Interviewer: The target is the mitochondrial 10 kDa heat shock protein: MAGKAFRKFLPLFDRVLVERCAAETVTKGGIMIPEKSQGKVLQATVVAVGSGARGKNGEIQPVSVKVGEKVLLPEYGGTKIVLEDKDYYLFRDGDILGKYVD

The starting minibinder is: GHITMEVELIKIIPEGDYYDVVLRLRYSDGEEWIVMARLEPDPDDPDEYIVDLGDAEFGPSEDQDKFRQMIKDFAIKVVRKYEEENQ

All structures here are predicted, and every binding outcome is computed from them rather than measured.

The first design changes the binder's glycine 16 to arginine, tryptophan 33 to leucine and isoleucine 34 to threonine. What happens?

Designer: Gly16, in a loop, has no steady target contact. On strand 3, Trp33 rests against target Lys8 and Leu10, while Ile34 forms backbone hydrogen bonds with both and touches target Phe9 and Leu83. Predicted affinity decreases, and no reliable pose emerges. Reduced hydrophobic contact is plausible, but no change is isolated.

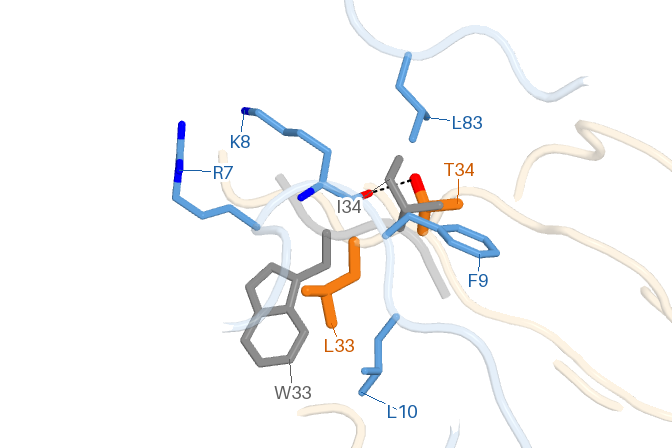
Binder isoleucine 34 to threonine and tryptophan 33 to leucine, with old side chains gray, new ones orange, and target residues including Lys8, Phe9 and Leu10 blue. In every panel, a dashed line is a polar contact in that particular model; the discussion ignores those that don't recur across predictions.

Interviewer: And valine 35 to proline in the starting design?

Designer: Val35, on strand 3, grazes target Leu10. The design comes out far behind in the prediction, with its placement uncertain. Proline restricts the backbone and lacks an amide hydrogen, which this version of the binder may tolerate poorly.

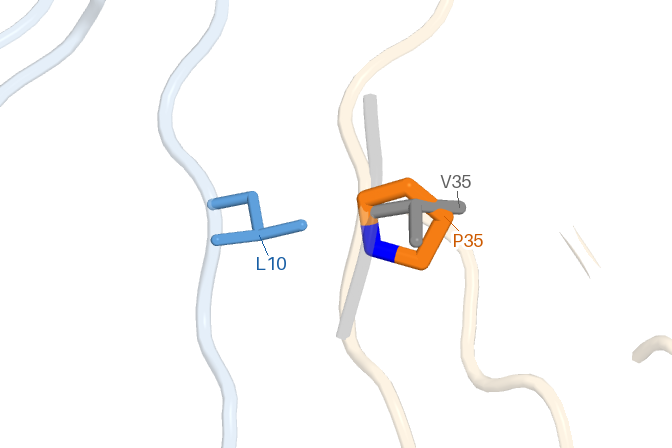
Binder valine 35 to proline, overlaid on the earlier pose beside target Leu10.

Interviewer: What about glutamate 15 to glutamine, glutamate 31 to tryptophan and glycine 54 to tryptophan?

Designer: Loop residue Glu15 forms salt bridges with target Arg15 and Arg92, and Glu31 on strand 3 forms one with target Lys8. Gly54, in another loop, brushes target Leu12 and Arg54. The combination is predicted to be strongly deleterious, leaving no dependable pose. Lost charge pairs or added bulk could be responsible.

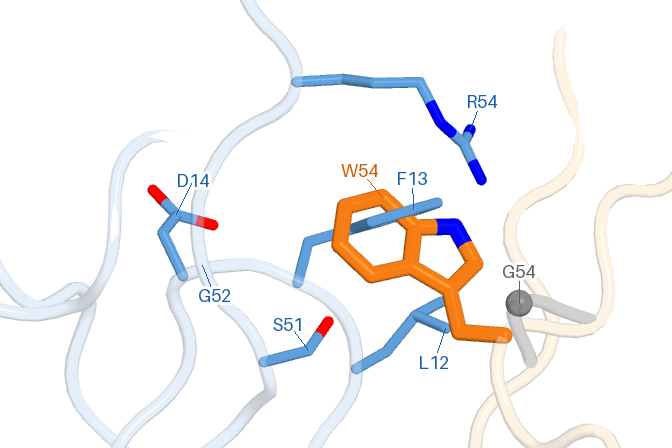
Binder glycine 54 to tryptophan, overlaid on the earlier pose near target Leu12, Phe13 and Arg54.

Interviewer: How do aspartate 20 to glutamine, valine 22 to methionine and alanine 37 to glycine fare?

Designer: On strand 2, Asp20 pairs with target Arg15, and Val22 lightly contacts target Phe9, Ile81 and Leu90. Ala37, on strand 3, skims target Leu12. Predicted affinity decreases sharply, and the complex is uncertain. The lost salt bridge is one suspect, alongside crowding and a looser strand.

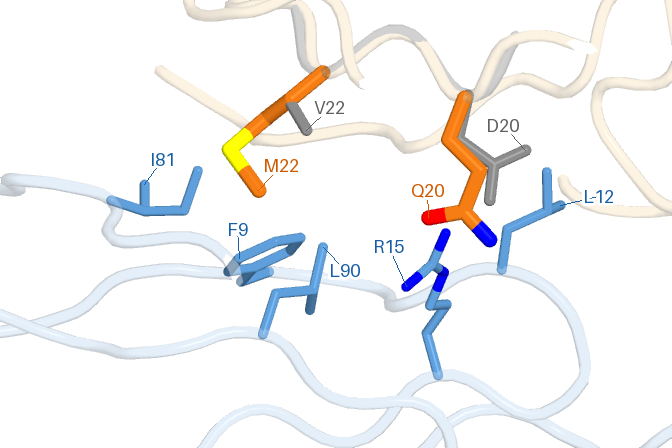
Binder valine 22 to methionine and aspartate 20 to glutamine, overlaid on the earlier pose near target Phe9, Arg15 and Ile81.

Interviewer: What about aspartate 52 to leucine?

Designer: Asp52, on strand 4, lies against target Phe13 and forms a salt bridge with target Arg54. Predicted affinity increases greatly, making this the best design so far. Leu52 keeps the Phe13 contact, while binder Glu40 takes over the bridge to Arg54, which also sits near the like charge of binder Arg38. A nonpolar side chain probably suits the aromatic ring better than a carboxylate does.

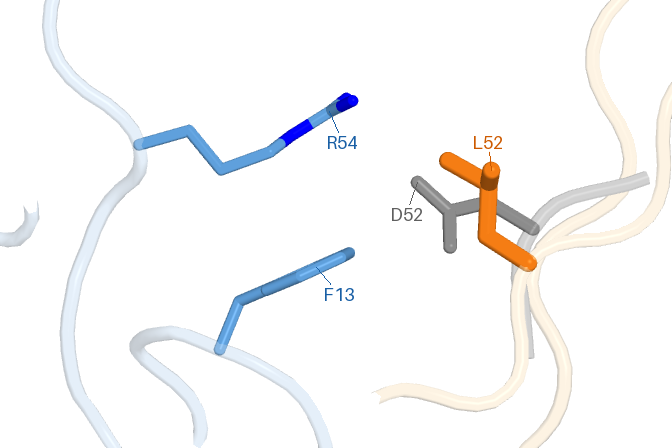
Binder aspartate 52 to leucine, with target Phe13 and Arg54.

Interviewer: With Leu52 carried forward, what does aspartate 20 to glutamine do alone?

Designer: Asp20 is the strand 2 partner of target Arg15. This design comes out far behind in the prediction, without a trustworthy pose. Glutamine can hydrogen bond but is longer and uncharged, suggesting that a short acid matters here.

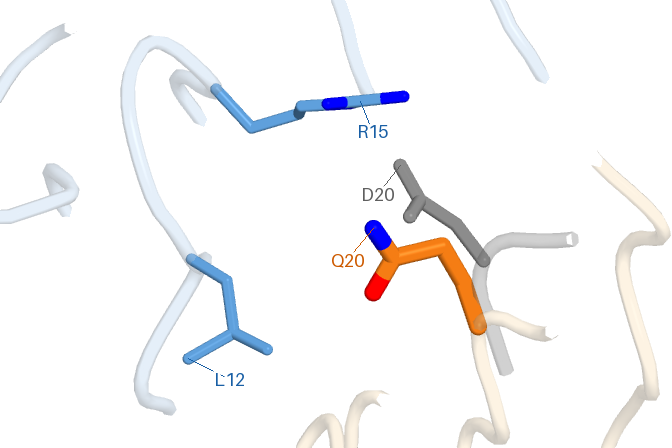
Binder aspartate 20 to glutamine, with target Leu12 and Arg15.

Interviewer: And lysine 11 to aspartate?

Designer: Lys11, on strand 1, lies along target Thr79 and Ile81 and hydrogen bonds to the backbone of target Lys80. The change is predicted to be strongly deleterious, and the binder cannot be placed reliably. Aspartate may bring charge onto a patch that lysine covers with its hydrocarbon stem.

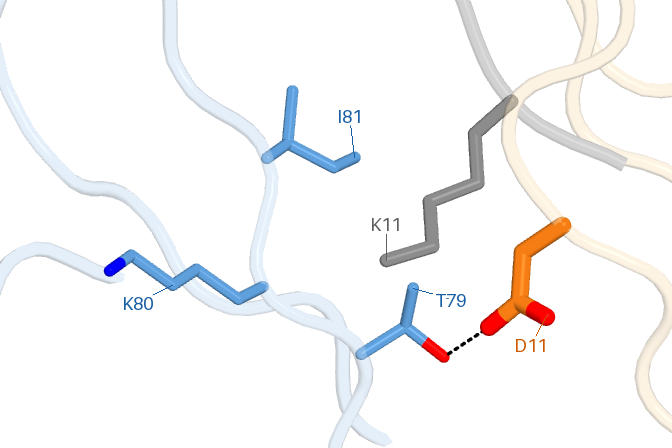
Binder lysine 11 to aspartate, with target Thr79, Lys80 and Ile81.

Interviewer: How about glutamate 15 to tyrosine?

Designer: Binder Glu15 reaches from its loop to target Arg15 and Arg92. Predicted affinity decreases steeply, with no convincing pose. Tyrosine cannot offset those positive charges, so the loss of the salt bridges is the likely cause.

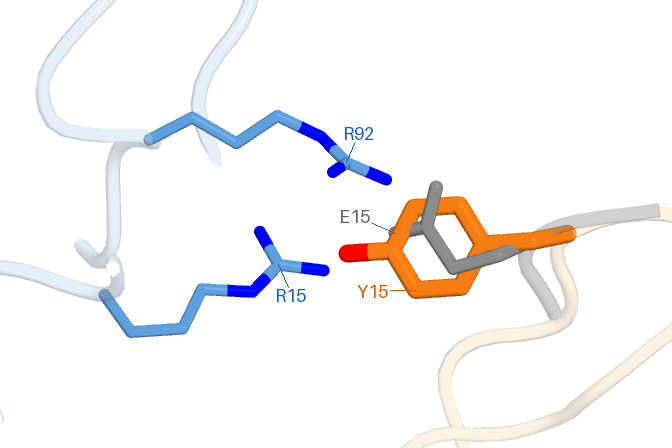
Binder glutamate 15 to tyrosine, overlaid on the earlier pose near target Arg15 and Arg92.

Interviewer: What does valine 35 to proline do in the Leu52 design?

Designer: Here Val35 sits against target Leu10. The change is predicted to be beneficial and joins the best design so far. Pro35 keeps that contact, and new backbone hydrogen bonds link binder Glu32 to target Lys8 and binder Met36 to target Leu10. Proline may hold strand 3 in a shape suited to pairing. The contacts don't explain why its effect reverses once Leu52 is present.

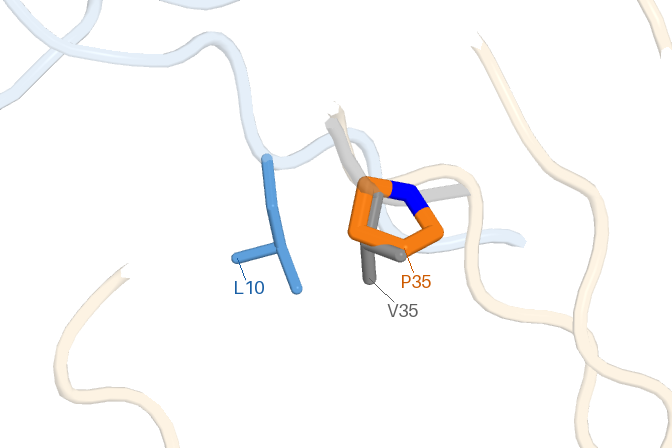
Binder valine 35 to proline, with target Leu10.

Interviewer: Keeping Pro35 and Leu52, what about glycine 54 to tyrosine?

Designer: Gly54 only just reaches target Leu12 from its loop. The design falls far behind in the prediction and has no reliable pose. As with tryptophan earlier, a large ring may not fit, or the loop may need glycine's flexibility.

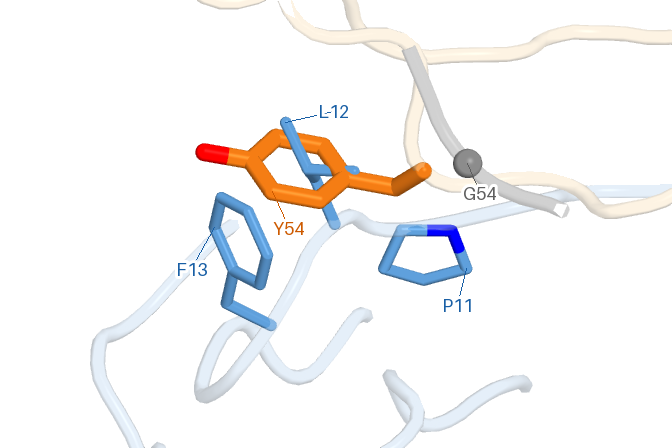
Binder glycine 54 to tyrosine, overlaid on the earlier pose near target Pro11, Leu12 and Phe13.

Interviewer: And methionine 36 to glycine?

Designer: Besides its backbone bond to target Leu10, Met36 nestles among target Pro11, Leu12, Arg15 and Leu90. Predicted affinity decreases greatly, and the arrangement becomes uncertain. Glycine removes that packing and loosens strand 3, which this particular sequence apparently cannot absorb.

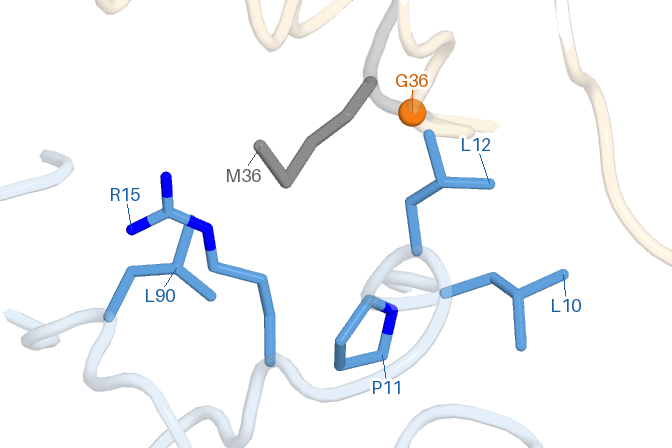
Binder methionine 36 to glycine, with target Leu10, Pro11, Leu12, Arg15 and Leu90.

Interviewer: What follows from lysine 11 to arginine, arginine 24 to glycine and glutamate 32 to aspartate?

Designer: Lys11 contacts target Thr79 through Ile81. Arg24, on strand 2, pairs with target Glu84 but sits near the positive target Arg7. Glu32 lies against that arginine, forms a salt bridge with it, and bonds to the backbone of target Lys8. Together the changes are predicted to be strongly deleterious, giving no dependable pose. Disrupted charge pairs could explain it, though the effects cannot be separated.

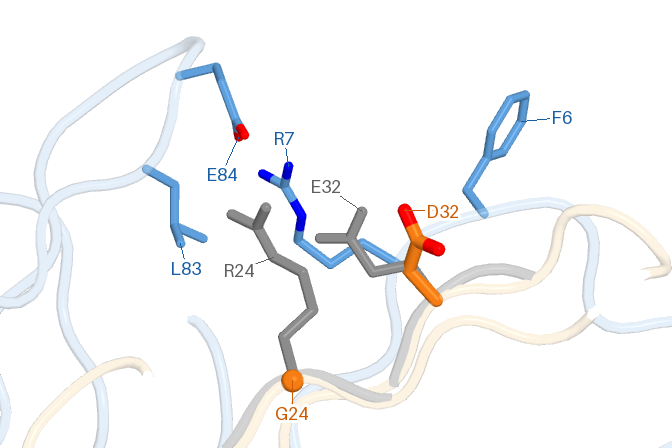
Binder glutamate 32 to aspartate and arginine 24 to glycine, overlaid on the earlier pose near target Arg7 and Glu84.

Interviewer: How about lysine 11 to valine?

Designer: Lys11 again starts against target Thr79 and Ile81, bonded to the backbone of target Lys80. The change is predicted to be neutral and is not kept. Val11 touches Thr79, and binder Ile10 picks up Ile81. Given the aspartate result, nonpolar contact seems more important here than the hydrogen bond or positive charge.

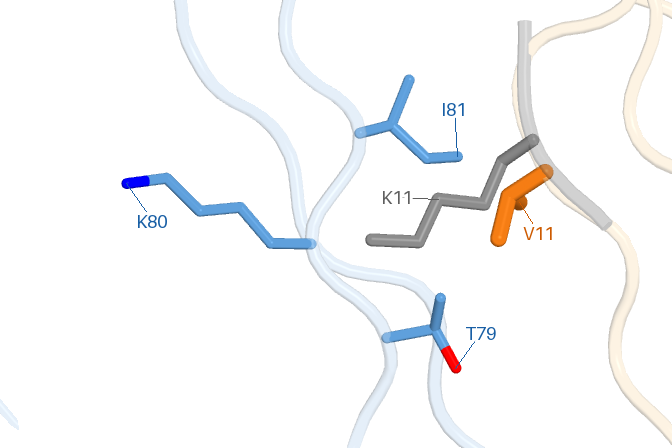
Binder lysine 11 to valine, with target Thr79, Lys80 and Ile81.

Interviewer: And isoleucine 3 to leucine, methionine 36 to glycine and alanine 56 to aspartate?

Designer: Of the loop residues, Ile3 has no steady contact and Ala56 touches target Leu10. Met36 sits among target Pro11, Leu12, Arg15 and Leu90. This design comes out ahead in the prediction, so all three changes are kept.

Gly36 retains only the backbone bond to Leu10, Asp56 still touches Leu10, and Leu3 makes no steady contact. Binder Asp20 gains packing against target Arg15, while binder Lys11 loses its hydrogen bond. Since Gly36 alone is predicted to be deleterious, one or both companions apparently compensate. Extra negative charge may suit this arginine-rich surface, but the contacts don't settle it.

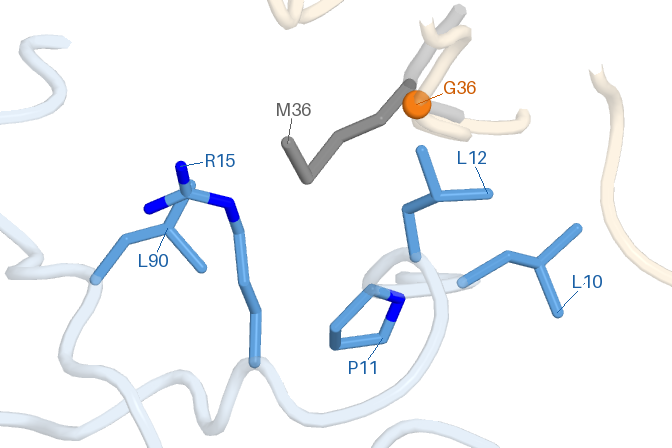
Binder methionine 36 to glycine, with target Leu10, Pro11, Leu12, Arg15 and Leu90.

Interviewer: From there, what about isoleucine 13 to proline, glutamate 32 to threonine and aspartate 56 to lysine?

Designer: Ile13, on strand 1, touches target Thr79. Glu32 pairs with target Arg7 and makes backbone bonds to target Phe6 and Lys8, while Asp56 meets target Leu10. Predicted affinity decreases sharply, with no reliable pose. Proline may distort strand 1, and the shift toward positive charge may suit the target poorly.

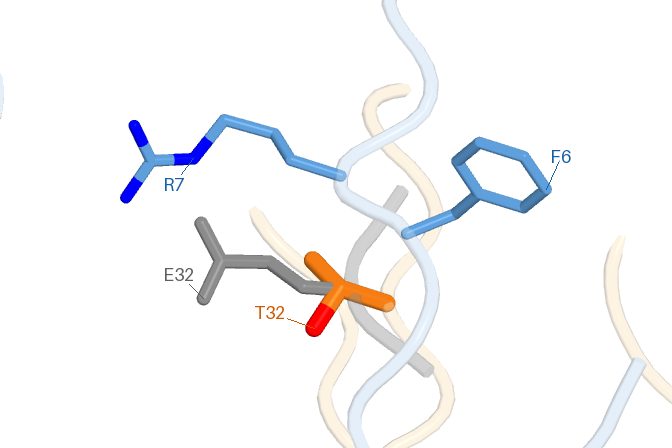
Binder glutamate 32 to threonine, overlaid on the earlier pose near target Phe6 and Arg7.

Interviewer: What about tyrosine 18 to glutamine, tryptophan 33 to isoleucine and aspartate 56 to leucine?

Designer: Loop residue Tyr18 hydrogen bonds to target Arg92, Trp33 covers target Lys8 and Leu10, and Asp56 also touches Leu10. The design comes out far behind in the prediction, its pose uncertain. Both designs that shrink Trp33 are predicted to lose affinity, hinting that the broad ring matters, but neither isolates it.

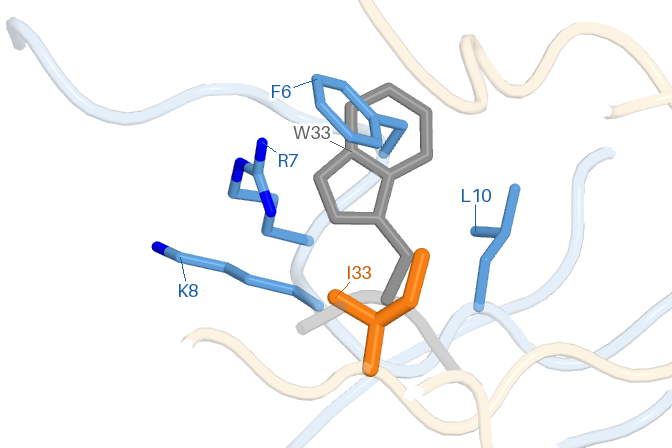
Binder tryptophan 33 to isoleucine, with target Phe6, Arg7, Lys8 and Leu10.

Interviewer: And aspartate 65 to alanine?

Designer: Asp65, on helix 1, has no lasting target contact. The change is predicted to be neutral and is not kept. Ala65 makes none either, which probably explains the indifference.

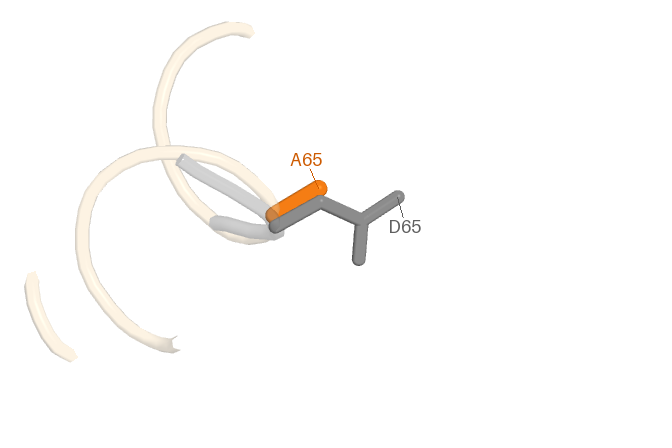
Binder aspartate 65 to alanine, with no target residue close enough to draw.

Interviewer: Which design is best overall?

Designer: The one carrying Leu3, Pro35, Gly36, Leu52 and Asp56, which comes out far ahead of the start in the prediction and has a confidently modelled interface: GHLTMEVELIKIIPEGDYYDVVLRLRYSDGEEWIPGARLEPDPDDPDEYIVLLGDDEFGPSEDQDKFRQMIKDFAIKVVRKYEEENQ

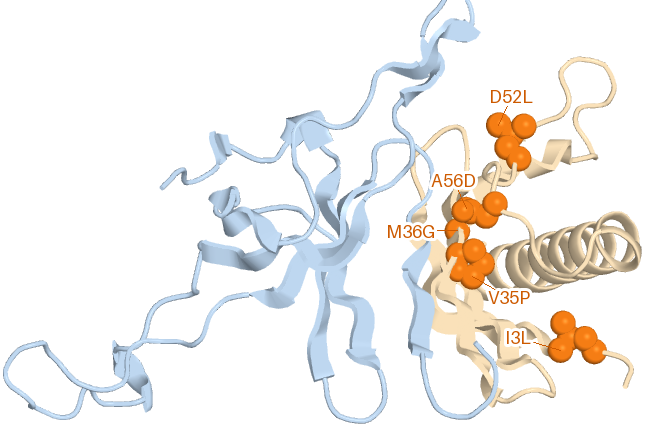
The whole final complex, with the target pale blue, the binder pale orange, and side chains that differ from the start as orange spheres.

Interviewer: What does this target want from a binder?

Designer: The predictions favor strand pairing, with the backbones of binder Glu32, Ile34 and Gly36 bonded to target Phe6, Lys8 and Leu10. Around it they favor nonpolar contact: binder Trp33 and Pro35 on target Leu10, Ile34 on target Phe9 and Leu83, and especially Leu52 on target Phe13. Near target Thr79, binder position 11 accepts lysine or valine.

They also favor acids facing the target's arginines: binder Glu15 for Arg15 and Arg92, Asp20 for Arg15 and, less certainly, Glu32 for Arg7. Binder Arg24 and Arg26 complement target Glu84.

The predictions argue against neutralizing binder Glu15 or Asp20, placing aspartate at position 11, or putting a large ring at position 54. Pro35 and Gly36 are favored only alongside other changes, so each needs judging within the sequence that carries it.